Interviewer: How does a binder grip a mostly helical surface where small alanines lie among tyrosine rings and charged side chains? That is the problem posed by this site on a tetratricopeptide repeat protein from Pseudomonadota.

The target sequence is: MLWGTLVHTAVAVDMIDTSIVQKSLQSGNTSTALQQVDALLEVRPDSPELLFVKARVLVASGAEDAAIGLYEQLIVDHPGMPEPYNNLSVLYAARGDTARAAELLQRALEIHPVYSTIYRNLSQVYADRAIAAYRKALRSDSSEPATPRAPLELSPIRSLTHPGGRNP

The starting design, an 86-residue minibinder, is: DDDDDDDDDDEYERELRRQMKRLEKVIKEFFKLVKQILRLFRRIDDNDDDDDDEEDRKILRILARKLKKIFKDILKQVRWFLNRPD

Predicted starting complex, target first:
Amino acid sequence: MLWGTLVHTAVAVDMIDTSIVQKSLQSGNTSTALQQVDALLEVRPDSPELLFVKARVLVASGAEDAAIGLYEQLIVDHPGMPEPYNNLSVLYAARGDTARAAELLQRALEIHPVYSTIYRNLSQVYADRAIAAYRKALRSDSSEPATPRAPLELSPIRSLTHPGGRNP
Amino acid sequence: DDDDDDDDDDEYERELRRQMKRLEKVIKEFFKLVKQILRLFRRIDDNDDDDDDEEDRKILRILARKLKKIFKDILKQVRWFLNRPD
């Protein structure tokens, strides 16, 4: 394992590599991905890259409350990172809190105004909120219960790469 | 570091910001109109005068048509964002 045994080589120390965790996540092996990222975090407990990947693993494993807590920690500790704002908005939108999702996405664009994923997500939140308000405005004195709406599914950001005009 | 890449990024950023400002302006107008419509419904519910109610209902029909037009514009602008590459 690179984080424990391979510290004896200077080349292994030069890299924090989340690709191993990402491969486990892509294969659907979320318990393995969690073990891998936790082992890396034992070496670098404050790494924003590893904390961000762990939050994504937590979402994939169904531990959404833990993922929310971790994204919120990243926002407090690293307020200049737009990606946790975006991914937190994805979770709130899925729970129907589109007002909070819009606020988070607006903050993310103040930090990094070239992230096309965030623009797309914000436009979807605006559409969803407009749809809800349109239905309310056209239902006059009806006491009919609101029809349940499908959750708004926004797009998460998968990596902390700097978007130099194009998002990789 | 490439000047061509920097110019393209700046222009794309300006386009995204311009289009989002357009959308947010229309969204603001839309919600203002929703508030007006809901206030008129409440006024009709509270008022016993049929002549006043009929005038408010005429205004509601005009505002409802305007709301529908603005709503369609919002959806068109959102589609522009969804069609952005990457």
């Amino acid at each position: 394992m690179l984080w424990g045994t391979l510290v004896h080589t200077a080349v292994a120390v030069d890299m924090i590599d989340t690709s191993i965790v990402q491969k486990s996540l892509q294969s659907g092996n979320t318990s393995t991905a969690l073990q891998q990222v936790d082992a890396l975090l034992e070496v670098r407990p404050d790494s924003p890259e590893l904390l961000f990947v762990k939050a994504r693993v937590l979402v994939a494993s169904g531990a959404e409350d833990a993922a929310i807590g971790l994204y919120e920690q990243l926002i407090v500790d690293h307020p200049g990172m737009p990606e946790p704002y975006n991914n937190l908005s994805v979770l709130y939108a899925a729970r129907g809190d589109t007002a909070r999702a819009a606020e988070l996405l607006q903050r993310a664009l103040e930090i990094h105004p070239v992230y096309s994923t965030i623009y797309r997500n914000l436009s979807q939140v605006y559409a969803d909120r407009a749809i809800a308000a349109y239905r309310k405005a056209l239902r006059s004195d009806s006491s009919e219960p609101a029809t349940p709406r499908a959750p708004l599914e926004l797009s998460p950001i998968r990596s902390l790469t700097h978007p130099g005009g194009r998002n990789p | 570091d490439d000047d061509d890449d920097d110019d393209d990024d700046d222009e794309y950023e300006r386009e995204l910001r311009r289009q989002m400002k357009r959308l947010e302006k229309v969204i603001k107008e839309f919600f203002k109109l929703v508030k007006q419509i809901l206030r008129l419904f409440r006024r009709i519910d509270d008022n016993d005068d049929d002549d006043d109610d009929e005038e408010d209902r005429k205004i509601l029909r005009i505002l409802a048509r305007k709301l529908k037009k603005i709503f369609k514009d919002i959806l068109k602008q959102v589609r522009w964002f969804l069609n952005r590459p990457d």

Designer: The binder approaches it with two helices, the first supplying most of the contacts. All structures and all gains or losses in binding here are computational predictions, with no measurement to confirm them.

Interviewer: What happens when the binder takes Asp9 to Glu, Lys25 to Arg and Leu82 to Gln together?

Designer: That mutant is predicted to bind better than the start. In the second helix, Leu82 rests against the target's Gln124, whereas the glutamine's amide hydrogen-bonds to the target's Ser123 and the backbone of Arg120. Elsewhere, binder Phe41 gains contact with target Arg139, and binder Asp45 and Asp86 form salt bridges with Arg139 and Arg120, respectively. Positions 9 and 25, in the first helix, make no lasting contact before or after. Gln82 is a plausible contributor, but its effect is not isolated. All three mutations carry forward into the parent, meaning the best design so far.

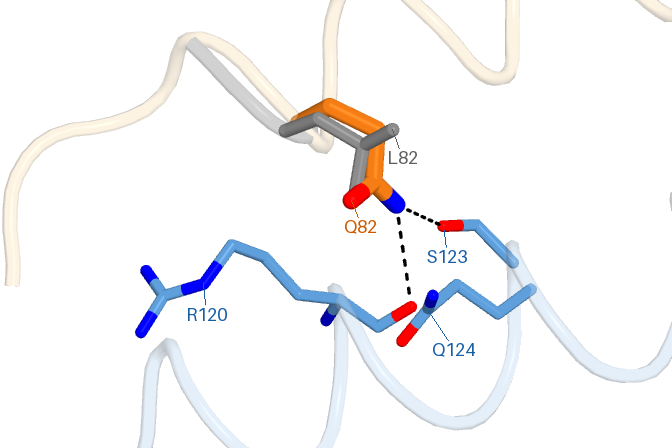
Leu82 to Gln, with the old side chain in gray, the new one in orange, and target Arg120, Ser123 and Gln124 in blue. Throughout, dashed lines are the polar contacts of just the one model drawn; some don't hold up in repeat predictions, and the text doesn't count them.

Interviewer: How does Val34 to Leu compare with that parent?

Designer: It comes out behind in the prediction. Either side chain reaches from the first helix to the target's Ala133 and Ala137, but binder Ile37, Leu38 and Phe41 lose their contacts with target Ala137, Lys136 and Arg139. Leucine's shape may disturb the neighboring packing, at a cost that a new salt bridge from binder Glu9 to target Arg166 does not repay.

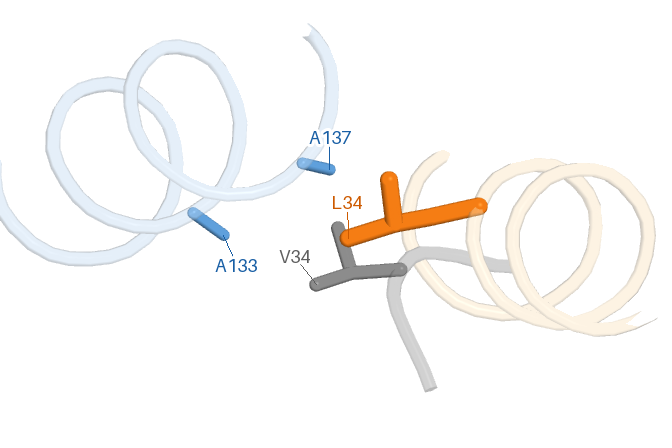
Val34 to Leu, beside target Ala133 and Ala137.

Interviewer: And Phe31 to Gly?

Designer: Predicted binding is far worse. In the parent, this first-helix ring lies against the target's Arg129 and Ala133, and without it the binder cannot be placed reliably. Glycine removes the side chain and also tends to destabilize helices, so either effect could matter.

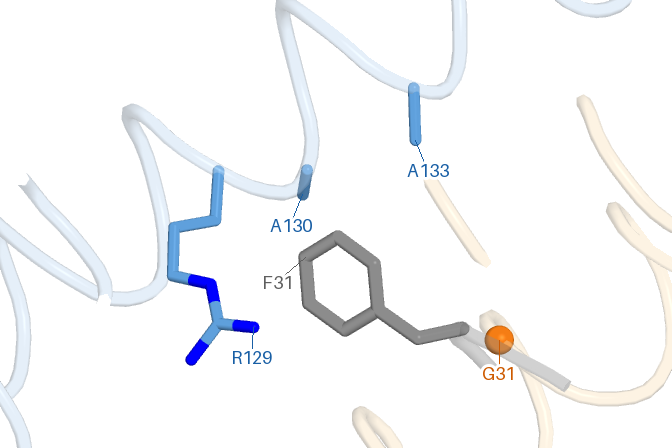
Phe31 to Gly, with target Arg129, Ala130 and Ala133.

Interviewer: What about combining Leu23 to Ser, Lys68 to Tyr and Gln82 to Trp?

Designer: The combination falls far behind in the prediction. In the parent, Leu23 touches the target's Ser123 and Tyr126, Lys68 lies against its Tyr134 and Leu138, and Gln82 makes the hydrogen bonds to Arg120 and Ser123. The mutant has no dependable bound structure. Lost nonpolar surface or poorly accommodated rings could be responsible, but no single mutation can be blamed.

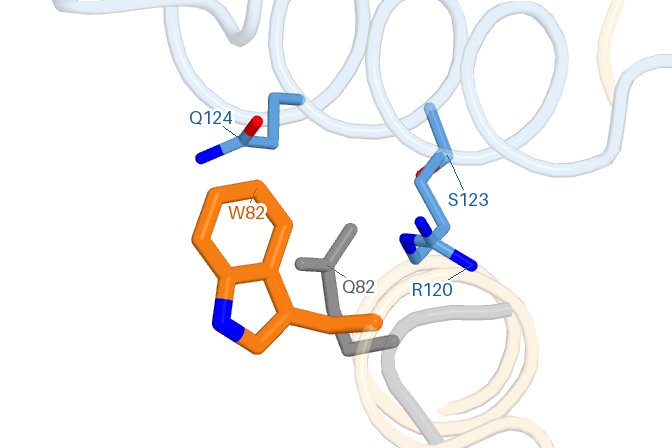
Gln82 to Trp, overlaid on the parent's pose near target Arg120, Ser123 and Gln124.

Interviewer: What does Glu24 to Tyr do?

Designer: This mutant is predicted to bind much worse. The glutamate, in the first helix, both leans on the target's Tyr126 and hydrogen-bonds to it. Tyrosine only grazes that residue and target Gln106. The binder also shifts, with Val34 and Ile37 leaving target Ala137 and Phe41 leaving Arg139. This suggests that the carboxylate's hydrogen bond helps hold the helix in register.

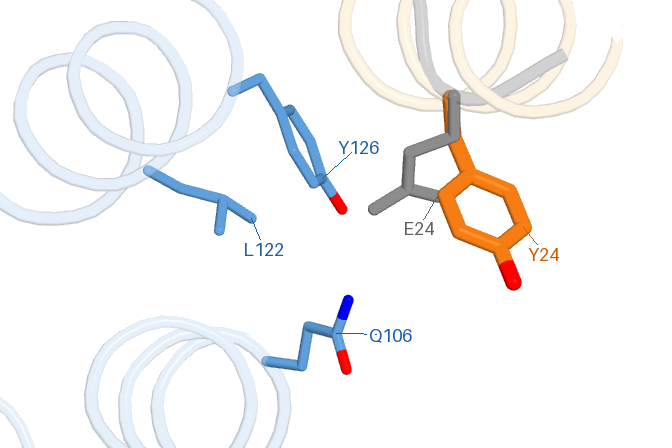
Glu24 to Tyr, with target Gln106, Leu122 and Tyr126.

Interviewer: How does Phe30 to Asn fare?

Designer: It comes out far behind the parent in the prediction. Phe30 extends from the first helix onto the target's Ala130 and Tyr134. A short, polar asparagine probably cannot cover that nonpolar patch, though the mutant's placement is too uncertain to show its contacts.

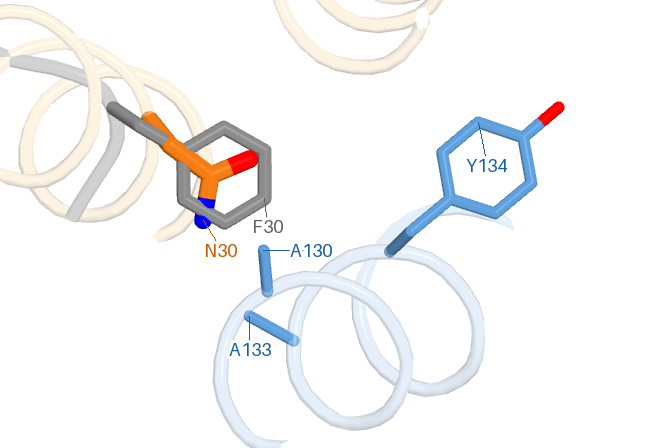
Phe30 to Asn, near target Ala130, Ala133 and Tyr134.

Interviewer: Suppose the mutations are Glu13 to Ala, Met20 to Ser and Phe71 to Tyr.

Designer: Together they are predicted to make binding far worse, and no clear arrangement emerges. In the parent's first helix, Glu13 meets target Pro113 and Val114, while Met20 nestles among Tyr119, Leu122 and Tyr126. From the second helix, Phe71 covers target Ala130, Ile131 and Tyr134. Shortening the first two side chains may sacrifice packing, and the added hydroxyl may be costly to bury, but these effects cannot be separated.

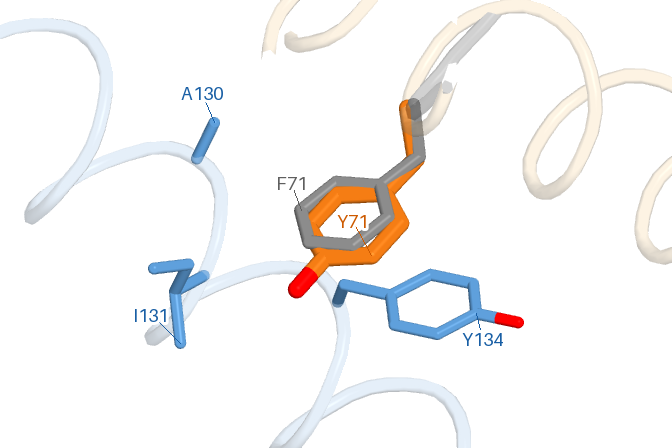
Phe71 to Tyr, with target Ala130, Ile131 and Tyr134.

Interviewer: And Phe71 to Gln, alongside Pro85 to Ser and Asp86 to Gly?

Designer: The prediction puts this mutant far behind, without a trustworthy complex. Glutamine brings a polar amide to the largely nonpolar patch that Phe71 covers. In the binder's terminal loop, Pro85 only brushes target Ser116 and Arg120, but Asp86 has a salt bridge to Arg120 that glycine cannot make. Any of the three mutations may contribute.

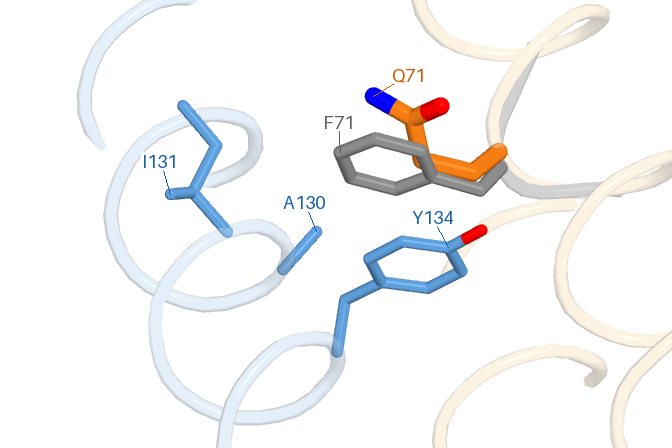
Phe71 to Gln, overlaid on the parent's pose beside target Ala130, Ile131 and Tyr134.

Interviewer: What comes of Ile74 to Glu?

Designer: Much worse binding is predicted. Ile74, in the second helix, sits against the target's Ala130, whose methyl group offers nothing to compensate a charge. The mutant's position is unresolved, but the cost of stripping water from a carboxylate is a likely explanation.

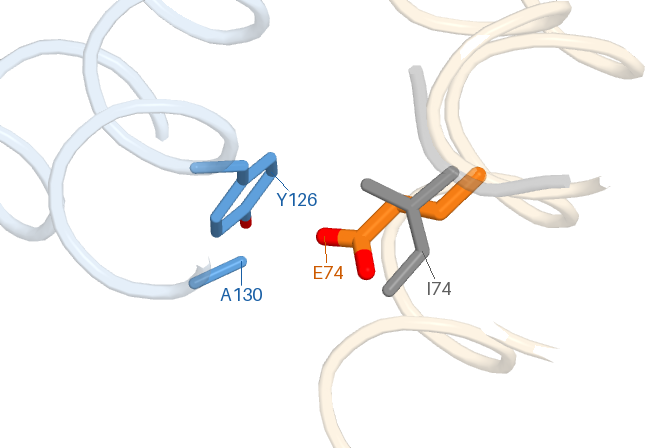
Ile74 to Glu, superimposed on the parent's pose with target Tyr126 and Ala130.

Interviewer: How about Phe81 to Tyr?

Designer: It lands far behind in the prediction, with no settled way of docking. Phe81, late in the second helix, contacts the target's Tyr119 and Ser123. Tyrosine adds only a hydroxyl, so the ring's tip may lack either the room or a hydrogen-bond partner for it.

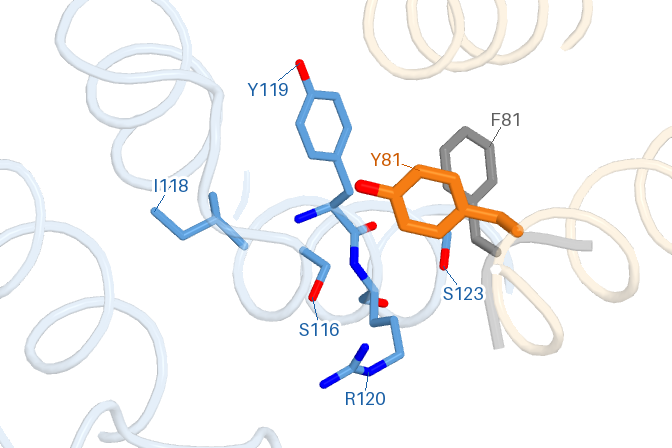
Phe81 to Tyr, overlaid on the parent's pose among target residues including Tyr119, Arg120 and Ser123.

Interviewer: What about Phe71 to Ile alone?

Designer: That is predicted to bind far worse, and its bound geometry is uncertain. Isoleucine is still nonpolar, so hydrophobicity alone seems insufficient here. The flat phenyl ring probably spans the target's Ala130, Ile131 and Tyr134 in a way that a shorter, branched chain cannot.

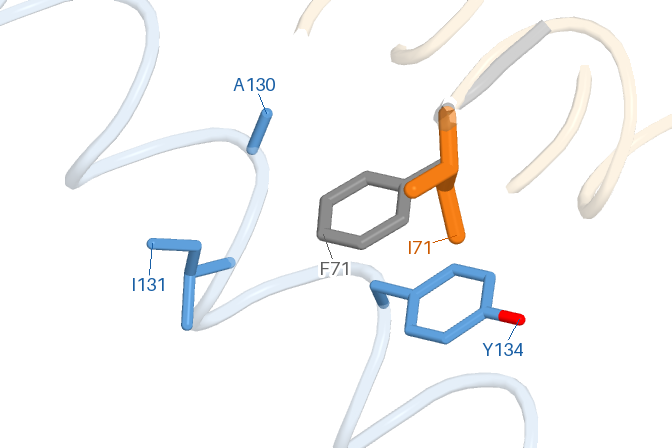
Phe71 to Ile, superimposed on the parent's pose with target Ala130, Ile131 and Tyr134.

Interviewer: And Leu16 to Phe?

Designer: In the prediction it trails the parent by a wide margin. Leu16, in the first helix, rests on the target's Tyr119. A larger, more rigid ring may not fit the same space, although there is no reliable mutant complex to show a clash.

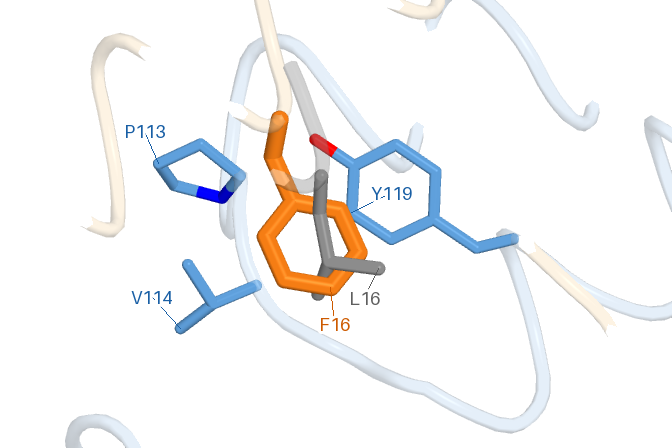
Leu16 to Phe, near target Pro113, Val114 and Tyr119.

Interviewer: What does Phe41 to Tyr do?

Designer: It comes out far ahead in the prediction. This first-helix ring keeps its contact with the target's Arg139 and gains a hydrogen bond to the backbone of Ala137. The hydroxyl appears to add a polar anchor without sacrificing packing. This mutant becomes the parent.

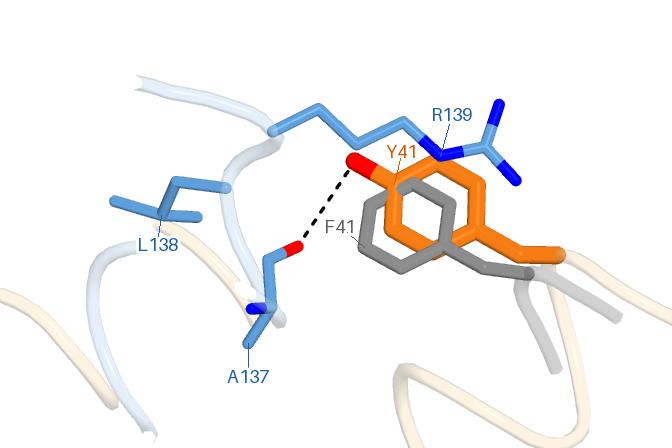
Phe41 to Tyr, with target Ala137, Leu138 and Arg139.

Interviewer: On that parent, how does Val34 to Tyr fare?

Designer: The two are about level in the prediction. Tyrosine keeps valine's contacts with target Ala133 and Ala137 and also reaches Lys136, while binder Tyr41 gains packing against Ala137. The extra contact brings no clear benefit, so valine stays. Tolerance of so large a ring also argues against size alone explaining the leucine result, though the parents differ.

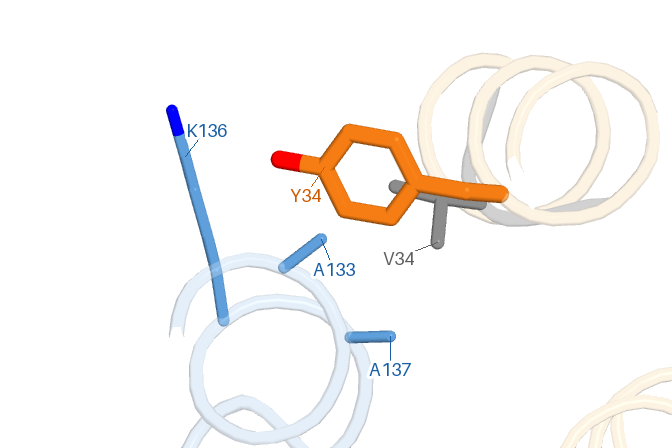
Val34 to Tyr, beside target Ala133, Lys136 and Ala137.

Interviewer: What happens with Leu23 to Val?

Designer: The mutant is predicted to bind worse. From the first helix, leucine reaches both Ser123 and Tyr126 of the target, while valine retains only Tyr126. The shorter side chain seems to leave part of the surface uncovered.

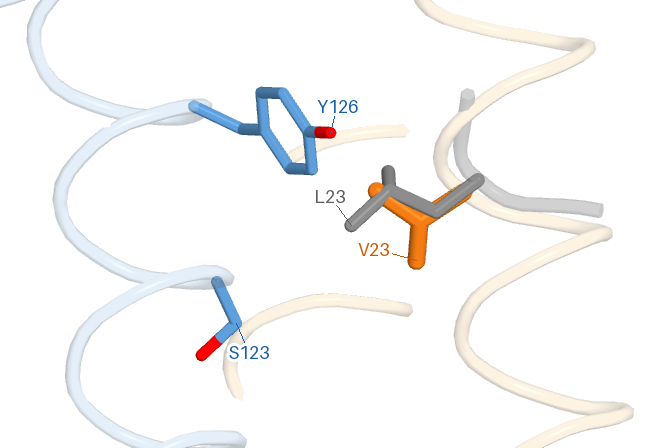
Leu23 to Val, with target Ser123 and Tyr126.

Interviewer: And Leu16 to Arg?

Designer: Predicted binding is far worse, with no convincing placement. A long, charged side chain replaces leucine's compact contact with target Tyr119. Since phenylalanine also fares badly here, the position seems to need both moderate size and nonpolar character.

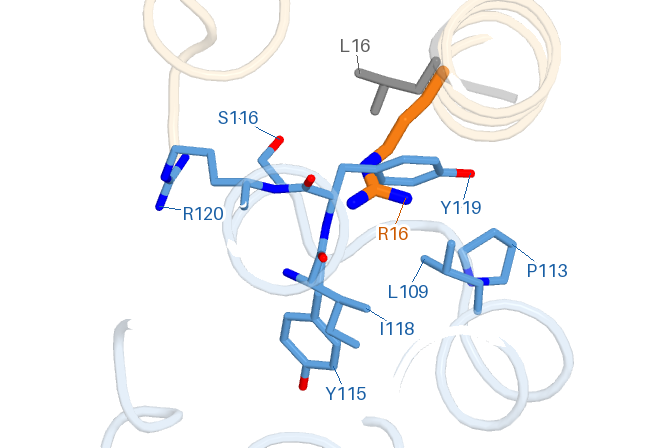
Leu16 to Arg, overlaid on the parent's pose among target residues including Ser116, Tyr119 and Arg120.

Interviewer: What about Glu29 to Ile?

Designer: It comes out ahead in the prediction and is kept. Neither residue at this first-helix position has a lasting contact with the target. Elsewhere, binder Gln82 gains contact with target Gln124, and binder Ile37 loses contact with target Ala137. These contacts do not explain the improvement.

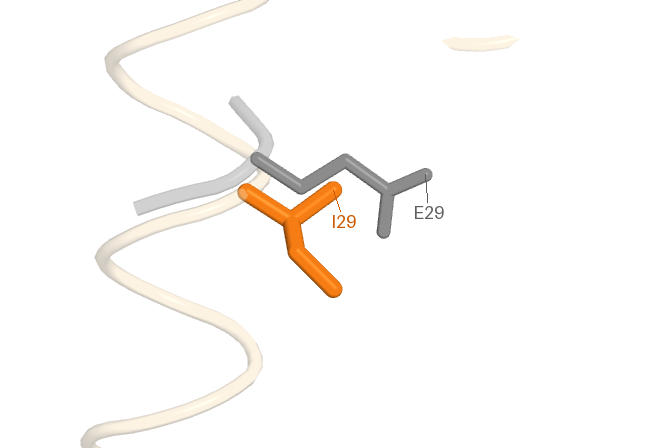
Glu29 to Ile, with no target residue near enough to be drawn.

Interviewer: Which design is best overall?

Designer: The one carrying Asp9 to Glu, Lys25 to Arg, Glu29 to Ile, Phe41 to Tyr and Leu82 to Gln. It is predicted to bind far better than the start, and its interface is modelled with confidence. In this complex, Tyr41 keeps its hydrogen bond to the target's Ala137 backbone, lies against Ser140 and also hydrogen-bonds to Asp141.

Its sequence is: DDDDDDDDEDEYERELRRQMKRLERVIKIFFKLVKQILRLYRRIDDNDDDDDDEEDRKILRILARKLKKIFKDILKQVRWFQNRPD

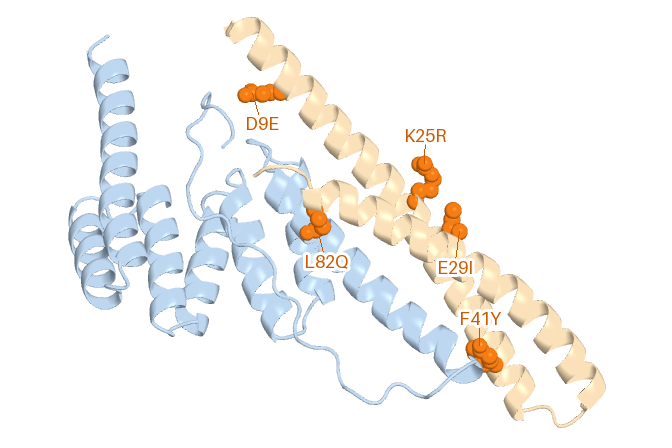
The whole final complex, with the target in pale blue, the binder in pale orange and side chains that differ from the start as orange spheres.

Interviewer: So what does this target want from a binder?

Designer: The predictions favor a closely fitted nonpolar core along the target's helix from Tyr119 to Tyr134. On the binder, that means phenylalanines at 30, 31, 71 and 81, leucines at 16 and 23, and isoleucine at 74, each supported by a mutation made alone. Met20 also lies in that core, although its contribution is not isolated. Position 34 accepts valine or tyrosine, while leucine is disfavored.

Around the core, they favor polar groups with specific partners: binder Glu24 for target Tyr126, binder Tyr41 for the target's Ala137 backbone and, less certainly, binder Gln82 for target Ser123 and the Arg120 backbone. They disfavor shrinking core side chains, putting charges or amides among them, and treating similar residues as interchangeable. An added hydroxyl greatly improves predicted binding at position 41, where it finds a partner, and greatly weakens it at position 81.